# Seating a Three-Helix Minibinder on a Greasy Patch of a Cyclase

The surface this binder covers is mostly greasy: a target helix and the loop leading into it, rich in leucine, valine and phenylalanine, with polar and charged residues around the rim. The target is a cyclase from Prosthecochloris, and the chain shown may be one domain of it. Nothing here was measured at the bench: the structures and the effects of every edit are computed.

Target sequence: MPENDRQKLLKGEAIIKTLFLDDGIIDTSGSIFVAASPETVWSVLTDYDHLSESIPKVVESKVIEEKGDEKILEQTGKSGILFFEKSVHIVLRVKEIFPRSLTFNIIEGDFKIYRGQWKFEPSDSDDGTFLSWKAVLKPDFFAPPLLVSFVQHQDLPTILETIKNLAETRKPNPEI

Starting binder sequence: GKKREIVLSFLRQVLDWAEGDEDYKEQAQEVKDMIDEVEDKGNEELVEQIARFIRVMRGEDSQ

The predicted pose of the binder on its target:
């Protein structure tokens, strides 16, 4: 991580980056520093059935299947967490490696490509977690890449800041 | 009409946002071409496509 980016994150700024790949594929990442343990941040993000109550732009989210360290999620969102439309619908497979990563890929929905990862990187020296989201995506609808990226840069900081605020106001969970 | 102006305003915001970043030079040219298609060539199909994109991405419910 570049030192300038680290200092911006530690001040509480969200950092959003985009790479435009071939064939209309977009590689987007967002990062933020959370003054809470990885386990606490994890508990916010993995409360899947209640994300619509806490995270902007999530209209509906539910676990429809669980097996081992994998879950199948059905989600509907506006441009925030799902990043595109009011009626954007996805079914995701999520592999959980507690409390370090959530790796996801689309099973079905409004994208030709949608896969990525949440990472929870502890920082003992800063008493917190560097939270990052990174995904490669290609919508299955009219979505010129620069227009998508513009909207992502408007929406992602708010989503990340909401997760940060929820985790920083939550009491530590001693059982996890 | 008003839809066309909303589309042009949005496209210009996108272009202004991308203008200072050399990494977006190719994509910014695509947006300039869209502005030309809407403004100079009267491409009504593109206006409808971008207006739909804006409604979807901004969460607006319009008829």
């Amino acid at each position: 991580m570049p030192e300038n980016d680290r200092q911006k994150l530690l001040k509480g700024e969200a950092i959003i980056k985009t790479l435009f790949l071939d064939d209309g594929i977009i590689d987007t990442s967002g990062s933020i520093f959370v003054a809470a343990s990885p386990e606490t941040v994890w508990s916010v993000l993995t409360d899947y059935d209640h994300l619509s109550e806490s995270i902007p732009k999530v209209v509906e989210s539910k676990v429809i299947e669980e097996k081992g360290d994998e879950k199948i999620l059905e989600q509907t969102g506006k441009s925030g967490i799902l990043f595109f439309e009011k009626s954007v619908h996805i079914v995701l497979r999520v592999k959980e490696i507690f409390p370090r990563s959530l790796t996801f890929n689309i099973i079905e929905g409004d994208f030709k490509i949608y896969r990525g990862q949440w990472k929870f990187e502890p920082s003992d020296s800063d008493d917190g977690t560097f939270l990052s989201w990174k995904a490669v995506l290609k919508p299955d609808f009219f979505a010129p890449p620069l227009l998508v990226s513009f909207v992502q840069h408007q929406d992602l900081p708010t989503i990340l800041e909401t997760i940060k605020n929820l985790a920083e106001t939550r009491k530590p969970n001693p059982e996890i | 009409g008003k839809k066309r102006e909303i589309v042009l305003s949005f496209l210009r915001q996108v272009l202004d946002w991308a203008e200072g970043d050399e990494d977006y030079k190719e994509q910014a040219q695509e947006v300039k071409d869209m502005i030309d298609e809407v403004e100079d060539k009267g491409n009504e199909e593109l206006v409808e496509q971008i207006a739909r994109f804006i409604r979807v991405m901004r969460g607006e419910d319009s008829q």

Edited positions always belong to the binder. Each mutant is compared with the parent sequence, meaning the best design so far, and the edits within a mutant are made together.

In the starting model, binder helix 1 lays F10, L11, V14, W17 and A18 along target residues L146, L147 and F150. Helix 2 adds V31 against L146 and M34 against P144. Helix 3 brings Q49, I50 and F53 to target F142, while R58 hydrogen bonds to target Q154.

## Helices 1 and 3 on the target's greasy helix

What happens if three contact residues are trimmed, F10→L on helix 1, Y24→V in the first loop and Q49→T on helix 3?

Result: F10→L + Y24→V + Q49→T ranks far lower, so the parent sequence stays. In the parent, F10 packs on target L147 and F150, Y24 on F20 and L146, and Q49 on F142. The mutant has no trustworthy placement, so its new contacts cannot be read. All three replacements are smaller, which probably costs packing, but the edits are not separated.

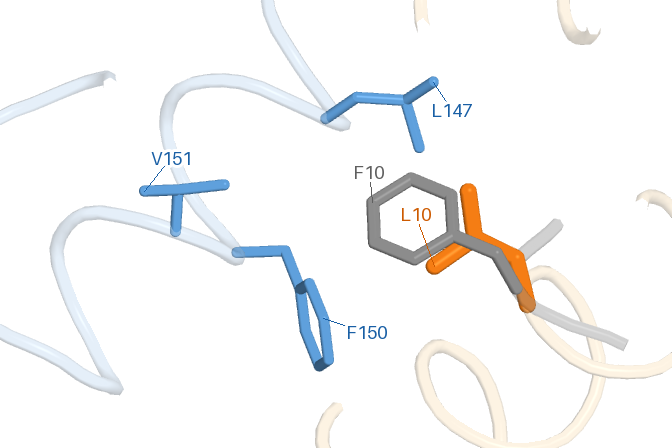
F10→L near target L147, F150 and V151, with the old side chain gray, the new one orange and the target's residues blue. The close-ups each come from a single predicted structure, whose polar contacts are dashed; the text follows the consensus of the predictions, so the two can differ.

Can helix 3 change character, with Q49→R, L46→M and R58→L, while helix 1 takes Q13→A?

Result: Q13→A + L46→M + Q49→R + R58→L is predicted to be harmless, and the parent sequence is kept. R49 still packs on target F142, and positions 13 and 46 only graze the target before and after. R58 gives up its hydrogen bond to Q154, while L58 packs on V151. That greasy contact may offset the lost polar one.

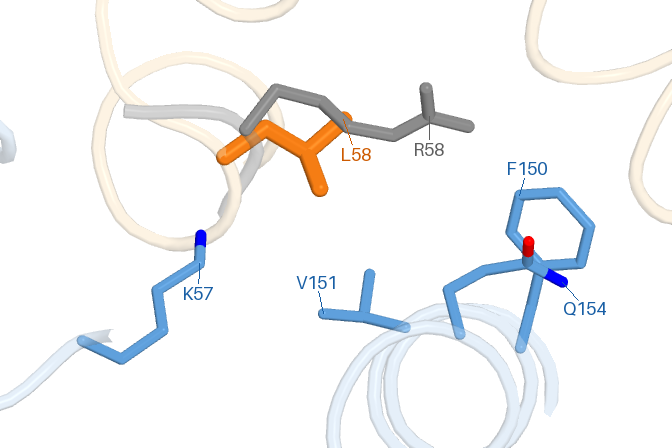
R58→L beside target K57, F150, V151 and Q154.

## All three helices around L146 and L147

Do greasy-for-greasy swaps matter, with L11→I on helix 1, M34→L on helix 2 and V56→I on helix 3?

Result: L11→I + M34→L + V56→I is expected to reduce affinity, and the parent sequence stays. I11 barely reaches target L147, where L11 packs. L34 moves from P144 to L147. V56 shares a backbone-to-backbone hydrogen bond with target K86; I56 packs on F141 instead. F10 and F53 each gain V151, but A18 loses L146. All three swaps keep greasy character, so polarity does not explain the drop.

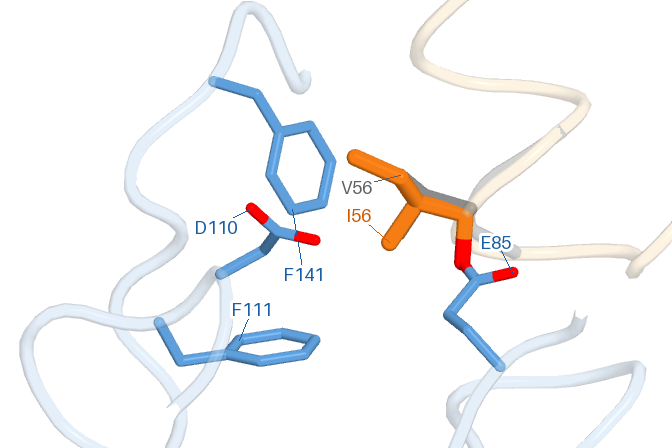
V56→I near target E85, D110, F111 and F141, with the old binder laid onto the new pose.

What if the aromatic on helix 1 shrinks, W17→F, alongside Q13→K, Q27→Y on helix 2 and Q49→E on helix 3?

Result: Q13→K + W17→F + Q27→Y + Q49→E ranks lower, and the parent sequence carries on. The edited positions themselves look sound: F17 reaches the same target residues as W17 (L146, S149, F150 and H153), Y27 and E49 keep their partners, and K13 gains F150. Elsewhere, L11 loses L147, A18 loses L146 and R58 loses its hydrogen bond to Q154. Those losses probably outweigh the new contacts of Y24 with S149 and H153 and of F53 with V151.

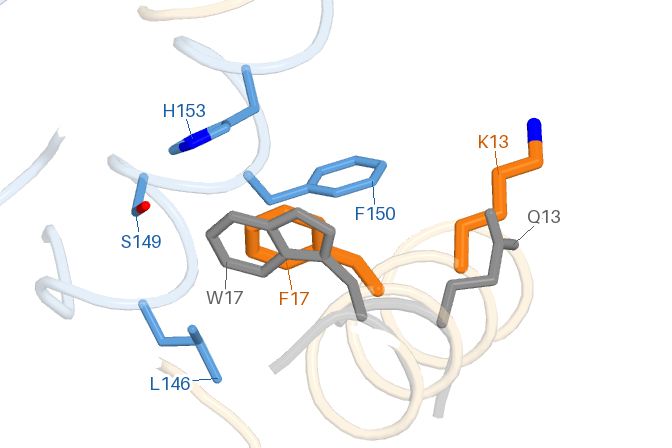
W17→F and Q13→K with target L146, S149, F150 and H153.

Can the patch around L146 be rearranged, with A18→K on helix 1 and A28→M + V31→T on helix 2?

Result: A18→K + A28→M + V31→T makes little predicted difference, and the parent sequence is retained. A18 and V31 pack on target L146, but K18 and T31 only brush it. M28 does the reverse, turning a glancing touch into packing on L146. The longer, greasy methionine may make up for what its neighbors lose, helped by new contacts from F10 to V151, Q13 to F150 and M34 to L147.

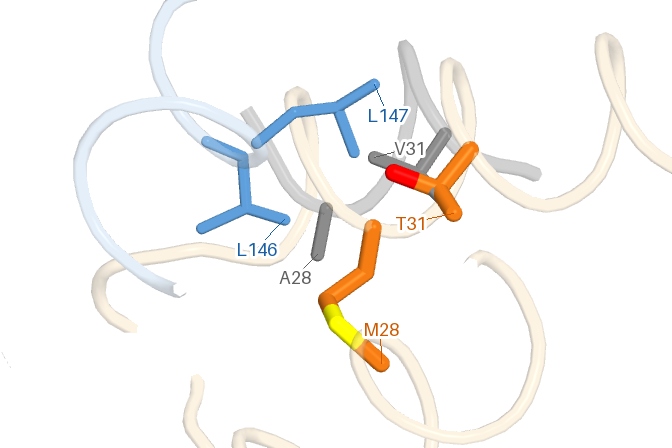
V31→T and A28→M around target L146 and L147.

Is there room for a large aromatic on helix 3, V56→Y, together with Y24→V, I50→M and D61→Q?

Result: Y24→V + I50→M + V56→Y + D61→Q is predicted to be strongly harmful, so the parent sequence is unchanged. V24 keeps target F20 and L146, M50 keeps F142 and adds L147, and Q61 merely brushes V151. Y56 packs on K86 and F141 but loses the backbone hydrogen bond to K86 that V56 makes. The whole binder shifts, and A18 and R58 lose L146 and Q154. The bulk of tyrosine may contribute, though no variant isolates it.

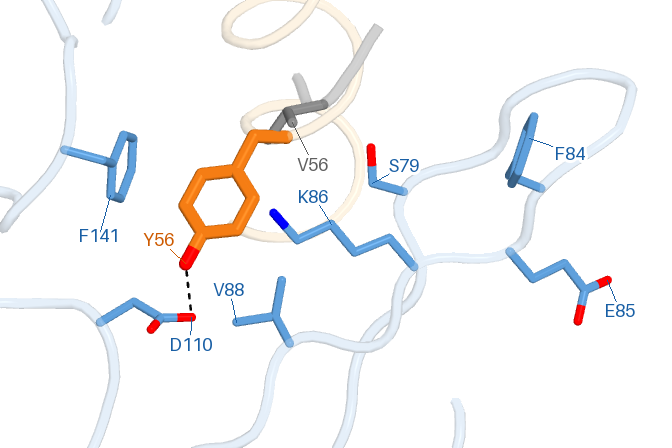
V56→Y among target S79, F84, E85, K86, V88, D110 and F141.

How much rests on the large aromatic of helix 1, if W17→T comes with A28→I, R58→L and D61→E?

Result: W17→T + A28→I + R58→L + D61→E is predicted to be harmless overall, and the parent sequence remains. T17 keeps only target F150, losing L146, S149 and H153. I28 still just grazes L146, and position 61 has no steady contact either way. L58 swaps the hydrogen bond to Q154 for packing on V151. That greasy contact, with new ones from F53 to V151 and Q13 to F150, may compensate for the smaller side chain at 17.

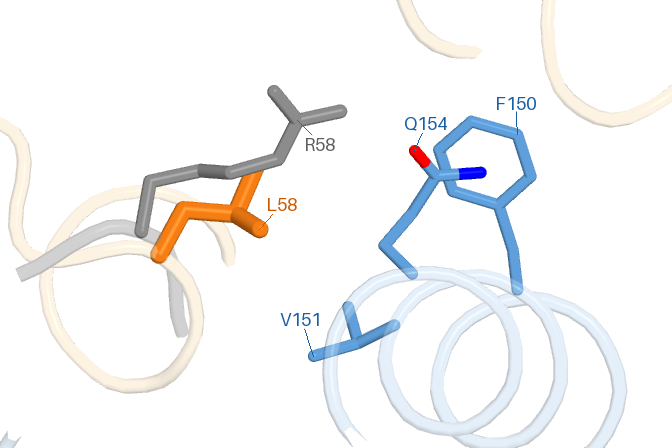
R58→L near target F150, V151 and Q154.

## The end of helix 3, beside K78 and F111

Can residues with no steady target contact be put to use, with I6→E at the start of helix 1 and G59→A, E60→L and S62→G at the end of the chain?

Result: I6→E + G59→A + E60→L + S62→G is expected to enhance affinity, and all four edits enter the parent sequence. E6 now packs on target F83, A59 on K78 and V88, and L60 on F111 and Y114; G62 still touches nothing. The binder settles differently, giving R52 a salt bridge with target D110 and adding contacts from F10 to V151 and Q13 to F150. In exchange, Y24 and Q27 lose F20, and M57 loses V151. Greasy L60 probably suits its aromatic neighbors better than charged E60, but the credit is shared.

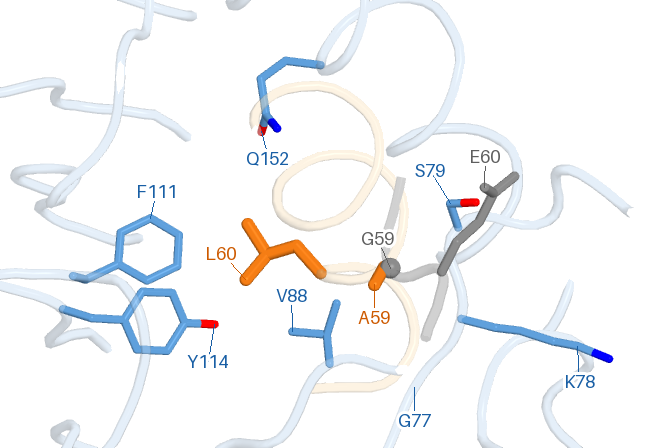
G59→A and E60→L with target G77, K78, S79, V88, F111, Y114 and Q152, the old binder laid onto the new pose.

Does this end tolerate other sizes, with A59→V, L60→A and Q63→Y, plus M34→N on helix 2?

Result: M34→N + A59→V + L60→A + Q63→Y ranks far lower, and the parent sequence stands. In the parent, M34 packs on target F142 and P144, A59 on K78 and V88, and L60 on F111 and Y114, while Q63 only brushes a group that includes L92, F104 and W118. No reliable pose emerges for the mutant. Polar N34 is probably a poor match for a greasy site, but the other edits could be equally to blame.

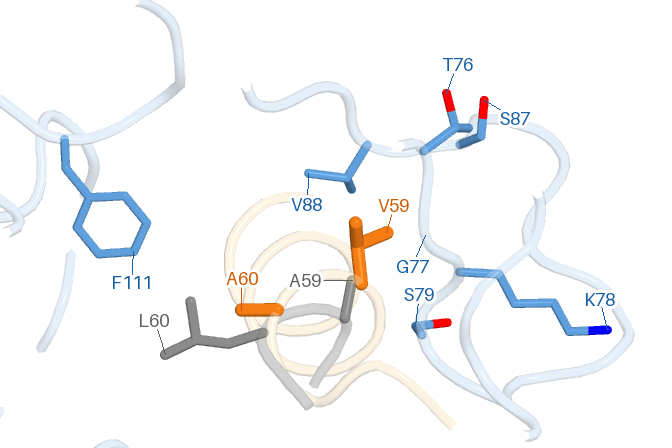
A59→V and L60→A by target T76, G77, K78, S79, S87, V88 and F111, with the variant laid onto the earlier design's pose.

What if position 60 turns acidic again, L60→E, with A28→S on helix 2 and V56→I + R58→K on helix 3?

Result: A28→S + V56→I + R58→K + L60→E is predicted to be severely harmful, leaving the parent sequence as it was. V56 now packs on target D110, F111 and F141. R58 makes a salt bridge with D155, packs on S79 and V151, and hydrogen bonds to K57 through its own backbone, despite sitting near that like charge. The mutant's binding pose cannot be trusted, so the fate of these contacts is unknown. A charge at 60 probably sits badly beside F111, though its share is not isolated.

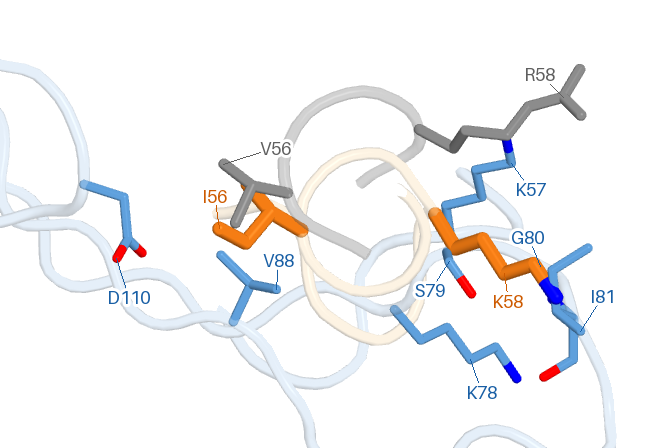
R58→K and V56→I near target K57, K78, S79, G80, I81, V88 and D110, with the variant laid onto the earlier design's pose.

Would shorter side chains do, with E6→D, M57→A and L60→V, and a charge at the last residue, Q63→K?

Result: E6→D + M57→A + L60→V + Q63→K is expected to reduce affinity greatly, and the parent sequence is kept. There, E6 packs on target F83, M57 on F111 and F141, and L60 on F111 and Y114. The mutant again lacks a dependable pose. Alanine is much smaller than methionine and probably fills less of the space by F111 and F141, but four edits changed at once.

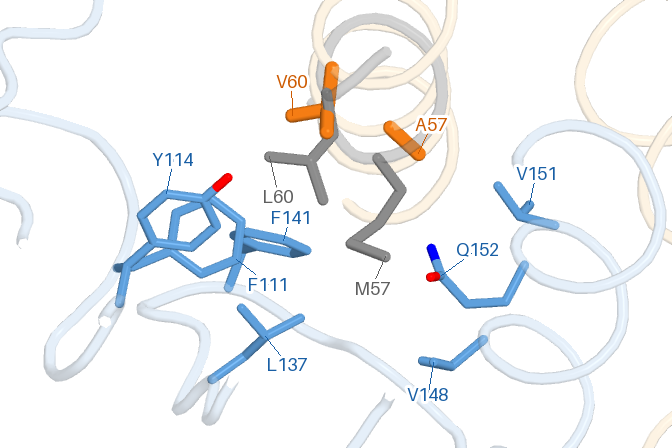
M57→A and L60→V around target F111, Y114, L137, F141, V148, V151 and Q152, with the variant laid onto the earlier design's pose.

Can methionine stand in for leucine, L60→M, with E6→R and A18→Y on helix 1 and I50→V on helix 3?

Result: E6→R + A18→Y + I50→V + L60→M ranks far lower, so the parent sequence stays. R6 and M60 both lose steady contact with the target. V50 still packs on F142, and Y18 keeps L146 while adding a hydrogen bond to its backbone. Around it, however, L11 loses L147, and V14 and W17 lose L146. The larger tyrosine may crowd helix 1, but that remains an inference.

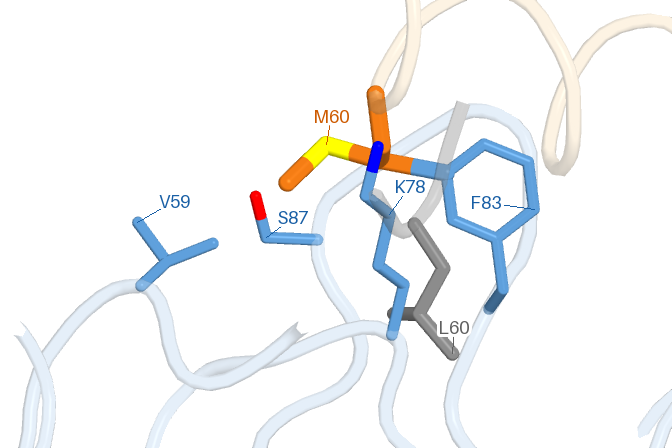
L60→M beside target V59, K78, F83 and S87, with the old binder laid onto the new pose.

## The last residue and the strand pocket

What does an aromatic do at the very end of the chain, Q63→F, with the like-for-like edits D23→E in the first loop and K32→R on helix 2?

Result: D23→E + K32→R + Q63→F ranks higher, and all three edits join the parent sequence. Positions 23 and 32 have no steady target contact before or after. Q63 only brushes its surroundings, whereas F63 packs on target Y48, L73, L92, V94, L102, F104 and W118, and its backbone hydrogen bonds to Y114. Y24 also gains S149. A large aromatic suits this greasy pocket, so F63 is the likely source of the gain, though it was not tried alone.

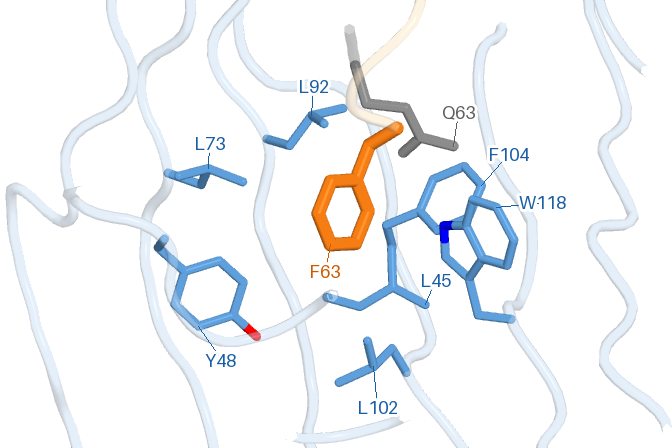
Q63→F with target L45, Y48, L73, L92, L102, F104 and W118.

## Helix 3 between D110 and V151

Can tyrosine replace the arginine on helix 3, R52→Y, alongside M57→I and, on helix 1, L11→V?

Result: L11→V + R52→Y + M57→I is predicted to be harmful, and the parent sequence remains. R52 forms a salt bridge with target D110, hydrogen bonds to the backbone of D140 and packs on F141. Y52 keeps F141 and hydrogen bonds to D110, but, being uncharged, cannot form the salt bridge. V11 loses L147, and I57 keeps F111 while trading F141 for V151. The lost charge pairing probably matters, alongside the weaker greasy contacts.

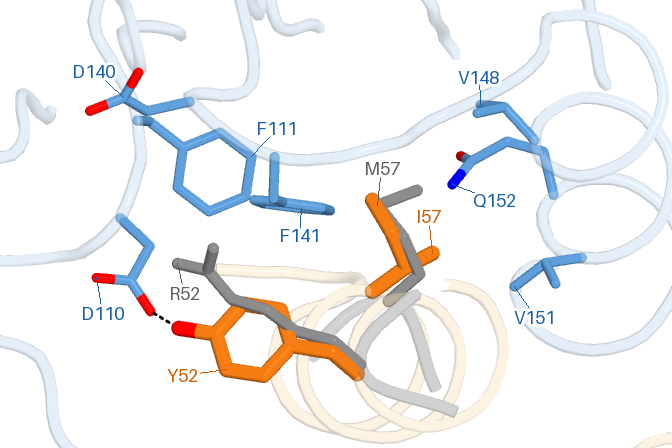
M57→I and R52→Y with target D110, F111, D140, F141, V148, V151 and Q152.

Does a polar group help in the middle of helix 3, F53→Y, with Q49→M, E6→K and L60→V?

Result: E6→K + Q49→M + F53→Y + L60→V ranks far lower, and the parent sequence is retained. Yet Y53 keeps every partner of F53 (F141, A143, L147, V148 and V151) and adds hydrogen bonds to the backbone of L147 and V148. M49 keeps F142, and V60 keeps F111 while gaining V88 and I90. K6 holds F83 but loses L82, and V14 loses L147. These contacts do not explain so large a drop.

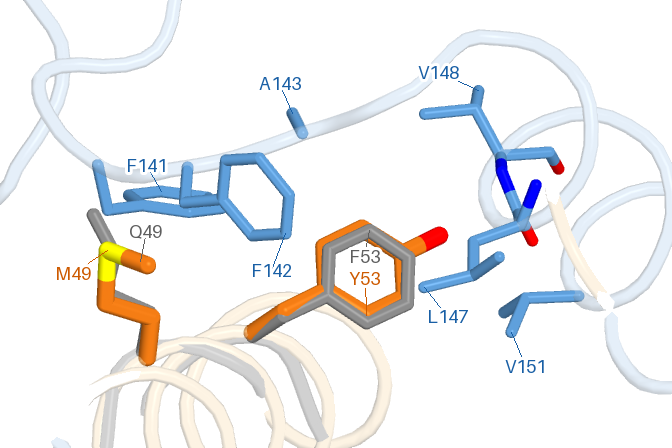
F53→Y and Q49→M around target F141, F142, A143, L147, V148 and V151.

## Both ends of the chain together

Is leucine enough at the last residue, F63→L, when A18→L and A59→L add bulk elsewhere?

Result: A18→L + A59→L + F63→L is expected to reduce affinity, so the parent sequence stays. L18 still packs on target L146. L59 keeps V88, trades K78 for G77 and gains a backbone hydrogen bond to K57. L63 merely brushes the pocket that F63 fills and loses the backbone hydrogen bond to Y114. Leucine is smaller and not aromatic, which probably explains the poorer filling, though contacts on helix 1 also fade.

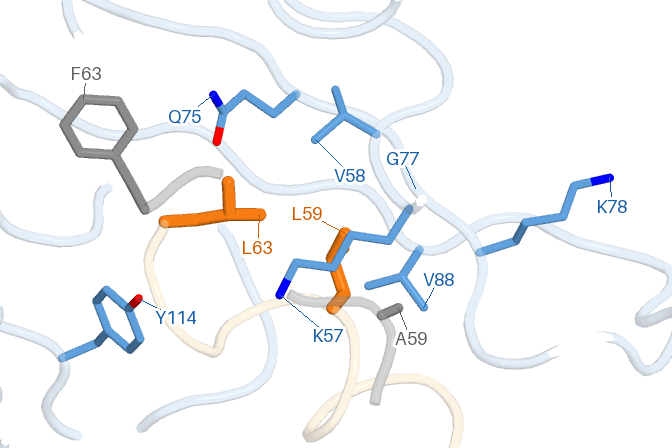
F63→L and A59→L by target K57, V58, Q75, G77, K78, V88 and Y114.

What if the charge at 58 is removed, R58→N, with I54→F, R55→K and L60→P nearby?

Result: I54→F + R55→K + R58→N + L60→P is predicted to be strongly harmful, and the parent sequence is unchanged. N58 keeps target I81 but loses V151, the backbone hydrogen bond to K57 and the salt bridge with D155. F54 loses I81, K55 moves from K86 to V88, and P60 leaves F111 for K57, V58 and G77. Uncharged asparagine cannot pair with D155, a probable part of the loss.

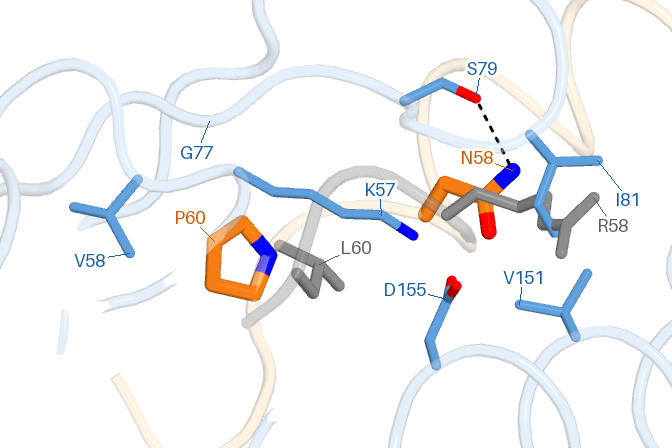
R58→N and L60→P near target K57, V58, G77, S79, I81, V151 and D155.

## The finished interface

The best design overall is the parent sequence that took in Q63→F. It carries I6→E, D23→E, K32→R, G59→A, E60→L, S62→G and Q63→F, and it ranks far higher than the starting design.

Final binder sequence: GKKREEVLSFLRQVLDWAEGDEEYKEQAQEVRDMIDEVEDKGNEELVEQIARFIRVMRALDGF

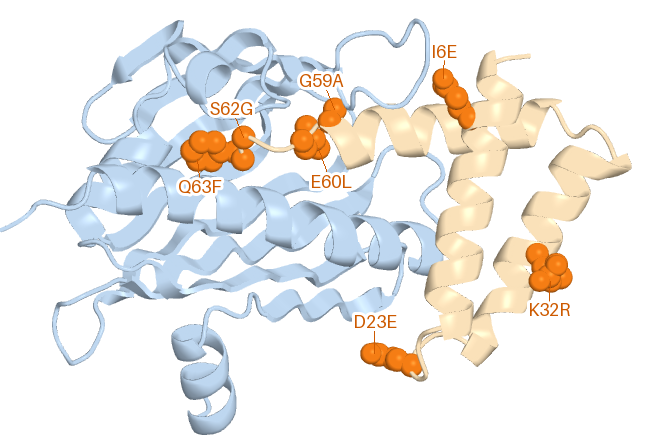
The whole final complex, with the target pale blue, the binder pale orange and the side chains that differ from the start shown as orange spheres.

## What this target wants from a binder

The predictions favor greasy side chains along the target's L146, L147 and F150, supplied by F10, L11, V14 and W17. Replacements at 10 and 11 appear only in lower-ranked mutants. W17 is less clear-cut, since one mutant with threonine there holds level. Small A18 is a sensible default: lysine appears in a harmless mutant, while leucine and tyrosine appear in lower-ranked ones.

On helix 3, the predictions favor F53, V56 and M57 facing F141 and its neighbors, and a positive charge at 52 to pair with target D110. In the final pose, R58 pairs with D155. Leucine at 58 was harmless only in the starting pose, where that salt bridge was absent, and even lysine came in a mutant that ranked far lower.

The end of the chain offers the clearest lessons. Position 60 favors leucine beside F111: alanine, glutamate, valine, methionine and proline all appear in mutants that rank far lower, though never alone. Position 63 favors phenylalanine in the strand pocket, with leucine filling it poorly. Small A59 fits beside K78 and V88, and larger replacements bring no gain. E6 is worth keeping, but its replacements always came with a change at 60, so its own weight is uncertain.

The predictions advise against a charge at 60, a small or polar residue at 63, and several simultaneous changes to residues already packed against the target.